The target is a DUF4286 family protein from Chloroflexota.

Target sequence: MAKWLLLVHTECTDPAREAEFNQWYDKTHLPDVLETPGFVRAIRYVNTDPEAVPGKFLAAYEIETEDIERTMATLRERLAKLKEAGRYSDLLVRVSWAVYREISSLTG

Starting nanobody, numbered sequentially along the chain: QVQLQESGGGLVQAGGSLRLSCAVSGIIFSDYAMYWYRQAPGKQRELVAIIGDFGGTGYADSAKGRFTISRDNTKNTVYLQMDNLKPEDTAVYYCNARFSGGDYWGQGTQVTVSS

Predicted complex (target, then binder):
């Protein structure tokens, strides 16, 4: 099974509401994304140096699929429907995102 | 090519208003957040306002209650309405877009607030 990583760099538009943004992300958004076939794990991080890489927060999704193009198309369709259903926070800023294919690993 | 072009700056008396515009080309504008920054002589550039791709807004303390950021996705344009202007708002105002792989700035527009 081919393994992939989706990295999404994000920010919150209003620093005073950052706790609300993170609660939405952790309790609503991560579970919604993980319902996408092929998504197996999600981890969120805070960026310790946003001047070097923009985006105060990072969502990392581990994906296992033989067809990444179809998996990403399915995700895009699901995200559009989730947005229409009012399940997105208006505080969300997507700074960037990219998909990577795993080519090697080592466990220590 | 991504291009950001600010307009609407000028000289205004304290208490007055200005509306800045930033026209953006070369991207799918509706997918990304837009920022306004300003820089006064001898000072560091500071964030003034942000509008997210999902519609949320954020403001620096110095701008809250006086400035309003908005966007028109049909015109690929972001605006900054500045009301009740003060001499300390005098600065060059820049719009900024950050995209995967890039960080794009306009050339700036001068706002001068006289007493």
């Amino acid at each position: 099974m081919a393994k992939w990583l989706l990295l999404v760099h994000t920010e919150c538009t209003d620093p005073a509401r950052e706790a609300e943004f993170n609660q939405w992300y952790d309790k609503t958004h991560l579970p919604d994304v993980l319902e996408t076939p092929g998504f197996v794990r999600a981890i969120r991080y805070v960026n310790t140096d946003p001047e070097a890489v923009p985006g105060k927060f990072l969502a990392a999704y581990e994906i296992e699929t033989e067809d990444i193009e179809r998996t990403m198309a399915t995700l895009r369709e699901r995200l559009a429907k989730l947005k229409e259903a009012g399940r997105y926070s208006d505080l969300l800023v997507r700074v960037s995102w990219a998909v990577y294919r795993e080519i090697s690993s080592l466990t220590g | 090519q991504v291009q950001l072009q600010e307009s609407g700056g000028g000289l205004v008396q304290a208490g007055g208003s200005l509306r800045l515009s930033c026209a953006v080309s070369g991207i799918i504008f509706s997918d990304y957040a837009m920022y306004w920054y300003r820089q006064a002589p001898g000072k560091q550039r500071e964030l003034v306002a942000i509008i997210g791709d999902f519609g949320g807004t954020g403001y620096a303390d110095s701008a809250k209650g006086r400035f309003t950021i908005s966007r028109d996705n049909t015109k690929n344009t972001v605006y900054l309405q500045m009301d009740n202007l003060k001499p300390e708002d005098t600065a060059v105002y820049y719009c900024n877009a950050r995209f995967s792989g890039g960080d794009y700035w306009g050339q700036g527009t001068q706002v001068t607030v006289s007493s």

All structures and outcomes described here are computed predictions, and no binding has been measured.

## Round 1: position 57

With histidine in place of Thr57, in the binder's CDR2, predicted binding is reduced. The threonine only grazes the target's Thr13 and Asp14, and the variant has no reliable pose from which to read a cause. The starting design remains the template, the best design so far.

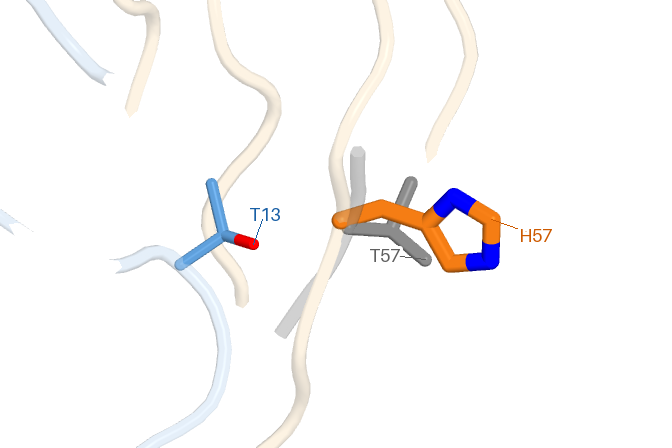
Histidine (orange) in place of Thr57 (gray), laid onto the template's pose, with the target's Thr13 (blue). These views use one predicted model apiece and draw its polar contacts as dashes; the description keeps to bonds found in a majority of the models.

## Round 2: position 54

Proline in place of Phe54, also in CDR2, is predicted to bind worse and is set aside. The phenylalanine rests against the target's Lys83, Tyr88, Leu92 and Arg94. The variant cannot be placed with confidence, but proline probably covers less of this patch and may also constrain the loop.

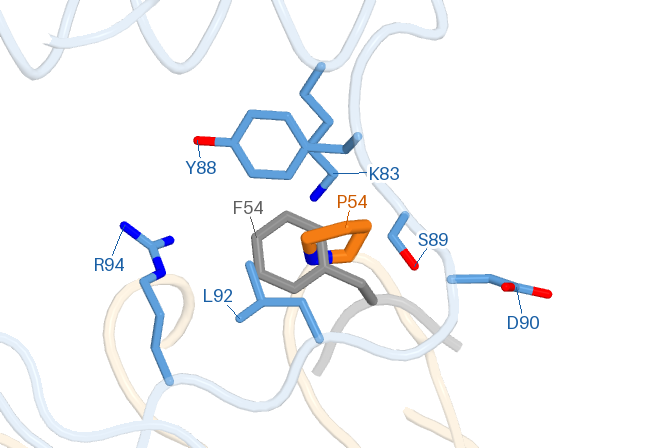
Proline in place of Phe54, with the target's Lys83, Tyr88, Leu92 and Arg94.

## Round 3: position 32

Methionine in place of Tyr32, in CDR1, reduces predicted binding. The tyrosine has no persistent contact with the target and the variant's pose is uncertain, so the contacts leave the loss unexplained. Tyr32 stays.

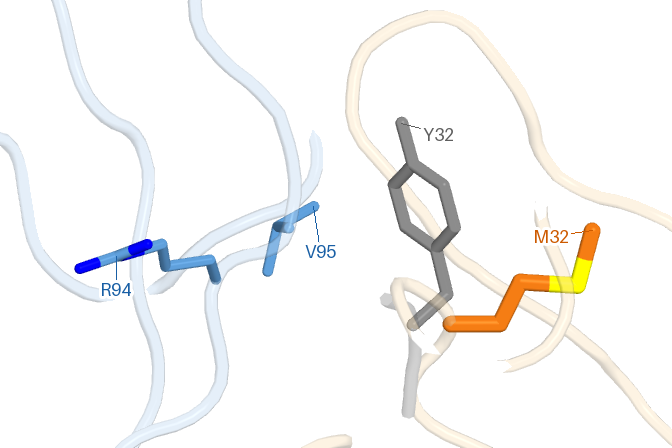
Methionine in place of Tyr32, laid onto the template's pose, with the target's Arg94 and Val95.

## Round 4: position 56

Given asparagine in place of Gly56, the nanobody is predicted to bind worse. This CDR2 glycine forms a backbone-to-backbone hydrogen bond with the target's Asp90, whereas the variant finds no dependable pose. So close an approach may leave little room for a side chain, and the glycine is retained.

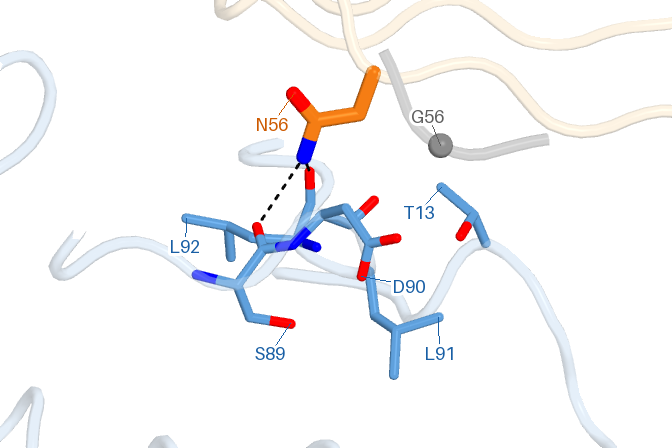
Asparagine in place of Gly56, with the target's Asp90, Leu91 and Leu92.

## Round 5: position 58

Asparagine in place of Gly58 greatly improves predicted binding. Where the CDR2 glycine only brushes the target's Thr13, asparagine packs against that loop residue and hydrogen-bonds to its backbone. A short amide is well suited to exposed peptide groups and plausibly anchors this side of the interface. The variant becomes the template.

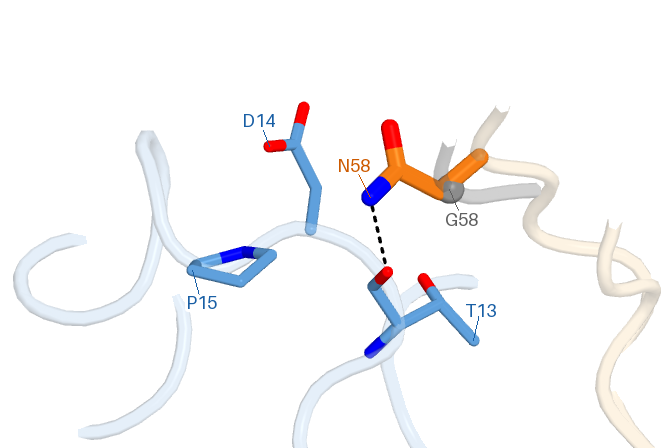
Asparagine in place of Gly58, with the target's Thr13, Asp14 and Pro15.

## Round 6: position 57

Histidine in place of Thr57, now alongside Asn58, is predicted to bind worse than the template. The threonine lightly touches the target's Thr13, and histidine adds only a glancing contact with Asp90. Elsewhere, the binder's Phe99 and Ser100 gain contacts with the target's Trp97, while its Phe54 loses packing against Asp90. The binder may be shifting slightly, but these mixed changes give no clear cause. Thr57 is kept.

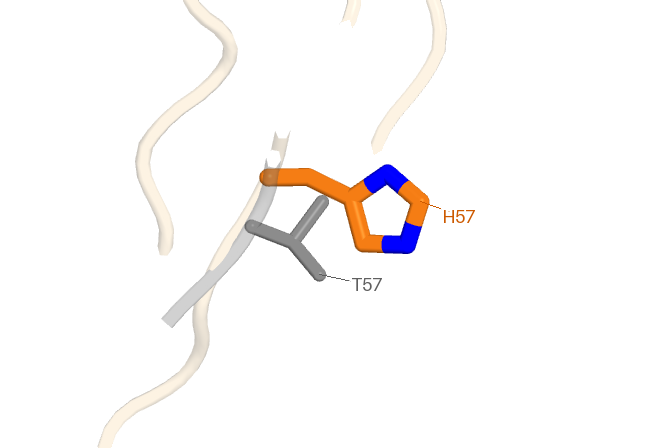
Histidine in place of Thr57, with no target residue near enough to be drawn.

## Round 7: position 53

With glutamine in place of Asp53, predicted binding is much improved, and the edit enters the template. The CDR2 aspartate forms a salt bridge with the target's Arg94 and a hydrogen bond to its backbone. Glutamine keeps the hydrogen bond and packs against the arginine instead of pairing with its charge. The binder's Asp31 also loses its salt bridge to Arg94. A longer, neutral side chain may therefore fit this strand better, perhaps because it costs less to withdraw from water than a carboxylate.

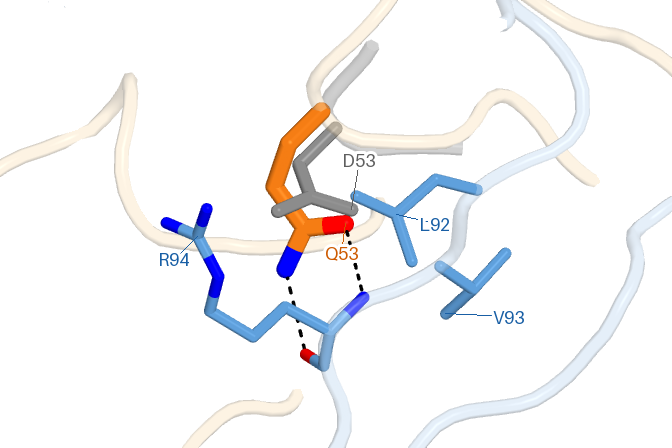
Glutamine in place of Asp53, with the target's Leu92, Val93 and Arg94.

## Round 8: position 56

Serine in place of Gly56 sharply reduces predicted binding. The serine packs against the target's Asp90 and Leu91 and hydrogen-bonds to the backbone of Leu92, but the glycine's backbone bond to Asp90 is gone. Even a small side chain seems to disturb the loop's fit, and the template is unchanged.

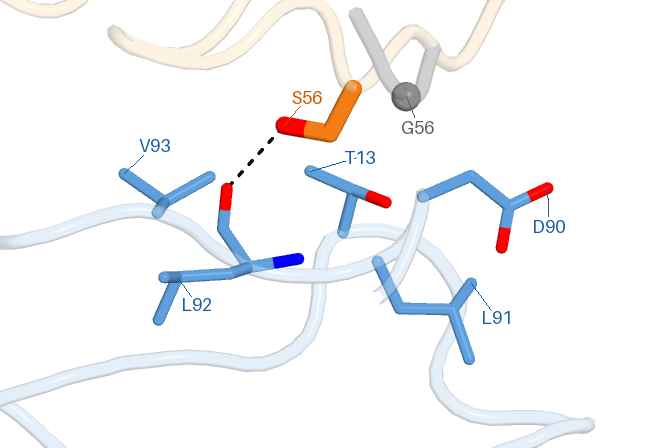
Serine in place of Gly56, with the target's Asp90, Leu91 and Leu92.

## Round 9: position 99

Predicted binding is reduced by glycine in place of Phe99, in CDR3. The phenylalanine lies along a target strand, against Arg94, Val95, Ser96 and Trp97, while glycine keeps only faint contact with Arg94 and Val95. The lost packing is the likely cause, and Phe99 stays.

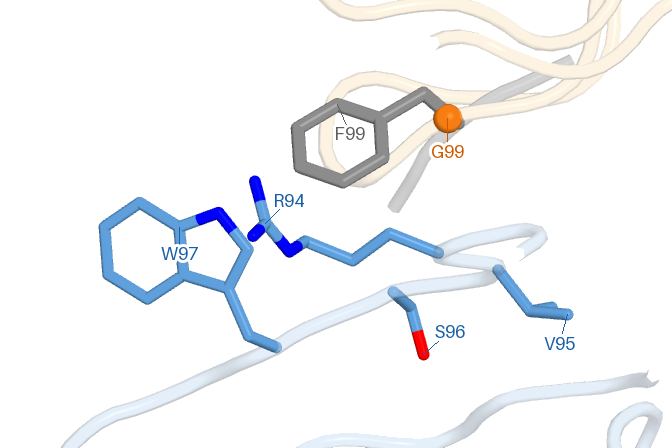
Glycine in place of Phe99, with the target's strand from Arg94 to Trp97.

## Round 10: position 99

Histidine in place of Phe99 is predicted to bind far worse and is not carried forward. Of the stretch that phenylalanine covers, histidine only grazes the target's Val95. Its smaller, more polar ring appears to be a poor substitute for a hydrophobic one, although the contacts do not show why the penalty is so large.

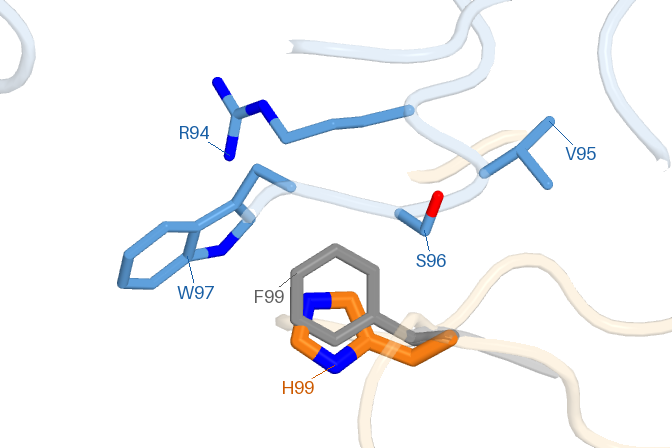
Histidine in place of Phe99, with the target's Arg94, Val95, Ser96 and Trp97.

## Round 11: positions 54 and 100

Tyrosine in place of Phe54, together with glutamine in place of Ser100, improves predicted binding. The tyrosine preserves the ring's packing against the target's Lys83, Tyr88, Asp90, Leu92 and Arg94. In CDR3, glutamine retains the serine's backbone-to-backbone hydrogen bond with Val95, its bond to the backbone of Trp97 and its packing on Ser96, and now also lies against Trp97. The binder's Asn58 gains contact with the target's Asp14, while its Phe99 loses contact with Ser96.

Both edits pass into the template. Because they arrive together, the gain cannot be assigned to either.

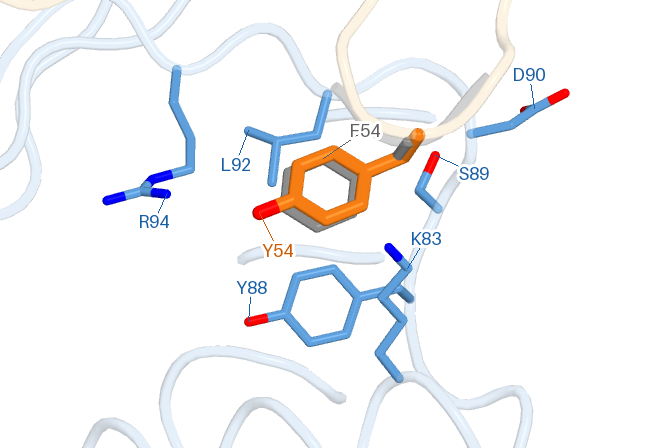
Tyrosine in place of Phe54, with the target's Lys83, Tyr88, Asp90, Leu92 and Arg94.

## Round 12: position 54

With lysine in place of Tyr54, the design is predicted to bind much worse. Lysine still reaches the target's Lys83, Tyr88, Asp90 and Leu92, but it loses Arg94 and brings a positive charge close to Lys83. Repulsion probably compounds the loss of the flat aromatic surface. The template keeps its tyrosine.

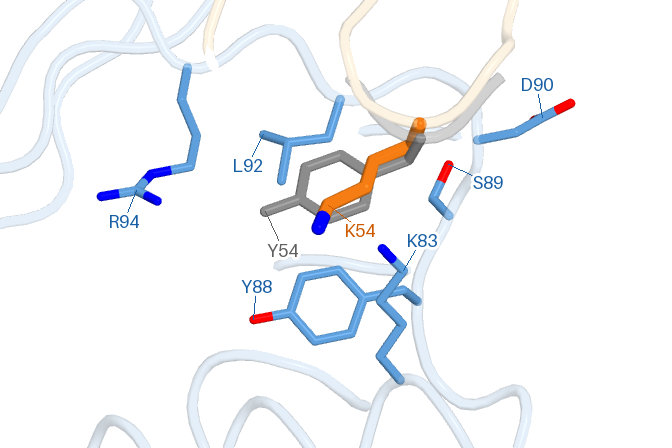
Lysine in place of Tyr54, with the target's Lys83, Tyr88, Leu92 and Arg94.

## Round 13: positions 56 and 58

Combining tyrosine in place of Gly56 with threonine in place of Asn58 greatly reduces predicted binding. In the template, Gly56 bonds to the backbone of the target's Asp90, and Asn58 engages Thr13 and Asp14. The variant has no trustworthy pose. Bulk at position 56 and loss of the amide at 58 could each contribute, and neither edit is kept.

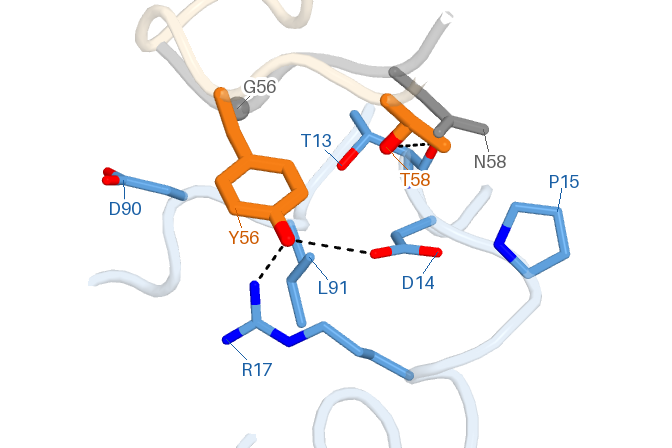
Tyrosine in place of Gly56 and threonine in place of Asn58, with the target's Thr13, Asp14, Asp90 and Leu91.

## Round 14: position 50

Arginine in place of Ile50, in CDR2, leaves predicted binding essentially unchanged. The isoleucine makes only marginal contact with the target's Thr13. Arginine packs against it, forms a salt bridge with Glu11 and hydrogen-bonds to the backbones of Cys12 and Thr13. However, the binder's Asn58 loses its own bond to Thr13, which suggests that the two side chains compete for the same loop. The template retains Ile50.

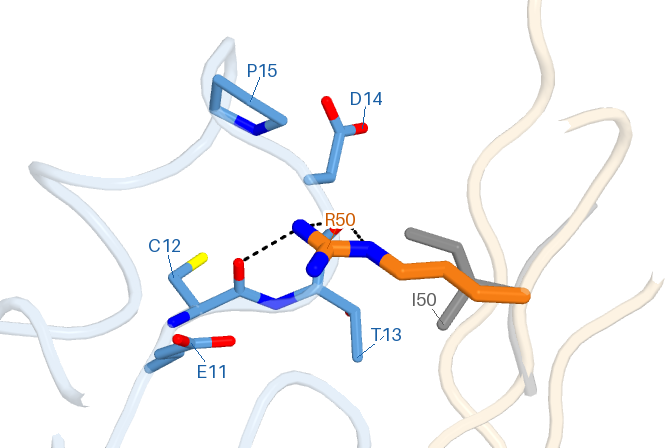
Arginine in place of Ile50, with the target's Glu11, Cys12 and Thr13.

## Round 15: position 100

The variant with glycine in place of Gln100 is predicted to bind worse. The backbone bond with the target's Val95 survives, but the packing against Ser96 and Trp97 and the hydrogen bond to Trp97 disappear. The side chain thus appears to contribute beyond the backbone pairing, and Gln100 stays.

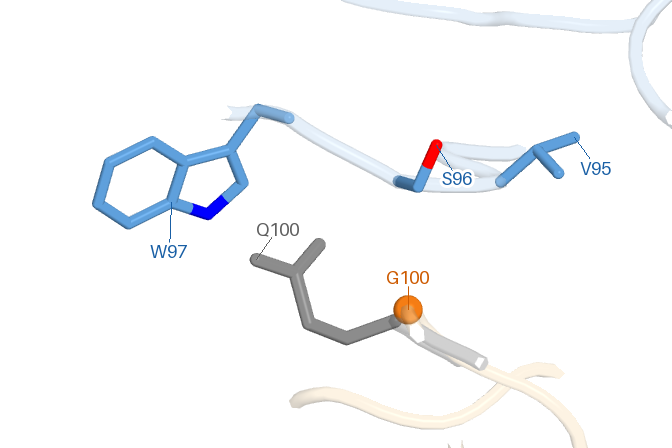
Glycine in place of Gln100, with the target's Val95, Ser96 and Trp97.

## Round 16: position 56

Serine in place of Gly56, on the template that now carries Tyr54 and Gln100, leaves predicted binding far lower. Serine packs against the target's Thr13, Asp90 and Leu91 and bonds to the backbone of Leu92, but the backbone bond with Asp90 is lost. As in round 8, the added contacts do not seem to compensate, and glycine is retained.

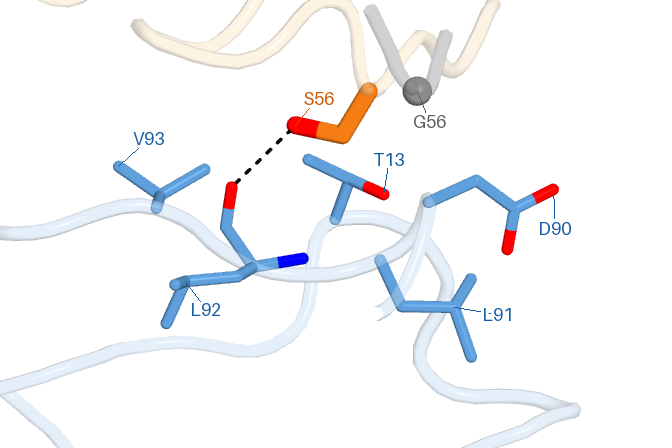
Serine in place of Gly56, with the target's Thr13, Asp90, Leu91 and Leu92.

## The resulting design

The best design is the template from round 11, which differs from the start by Gln53, Tyr54, Asn58 and Gln100. It is predicted to bind far better than the starting nanobody, and its interface is modelled with confidence.

Final sequence: QVQLQESGGGLVQAGGSLRLSCAVSGIIFSDYAMYWYRQAPGKQRELVAIIGQYGGTNYADSAKGRFTISRDNTKNTVYLQMDNLKPEDTAVYYCNARFQGGDYWGQGTQVTVSS

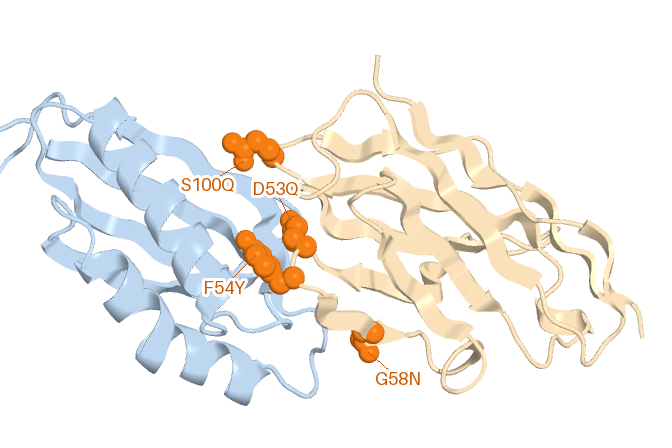
The whole final complex, with the target pale blue, the binder pale orange and the side chains that differ from the start as orange spheres.

The predictions favor a binder that grips the target's strand from Leu92 to Trp97 and its neighboring loops through CDR2 and CDR3. In CDR2, they favor neutral amides that reach the target's backbone, with glutamine at 53 for Arg94 and asparagine at 58 for Thr13. Position 54 suits an aromatic ring across the patch around Lys83 and Tyr88, and position 56 suits glycine, bonded to the backbone of Asp90. In CDR3, the preference is for phenylalanine at 99, against Arg94 and Trp97, and for a polar side chain such as glutamine at 100, able to pack and hydrogen-bond at Trp97 while its backbone pairs with Val95.

The predictions disfavor side chains at 56, proline or lysine at 54, histidine at 57 or 99, glycine at 99 or 100, and methionine at 32. Salt bridges are no guarantee of predicted gain on this surface, where packing and well-placed hydrogen bonds to the target's backbone appear to matter more.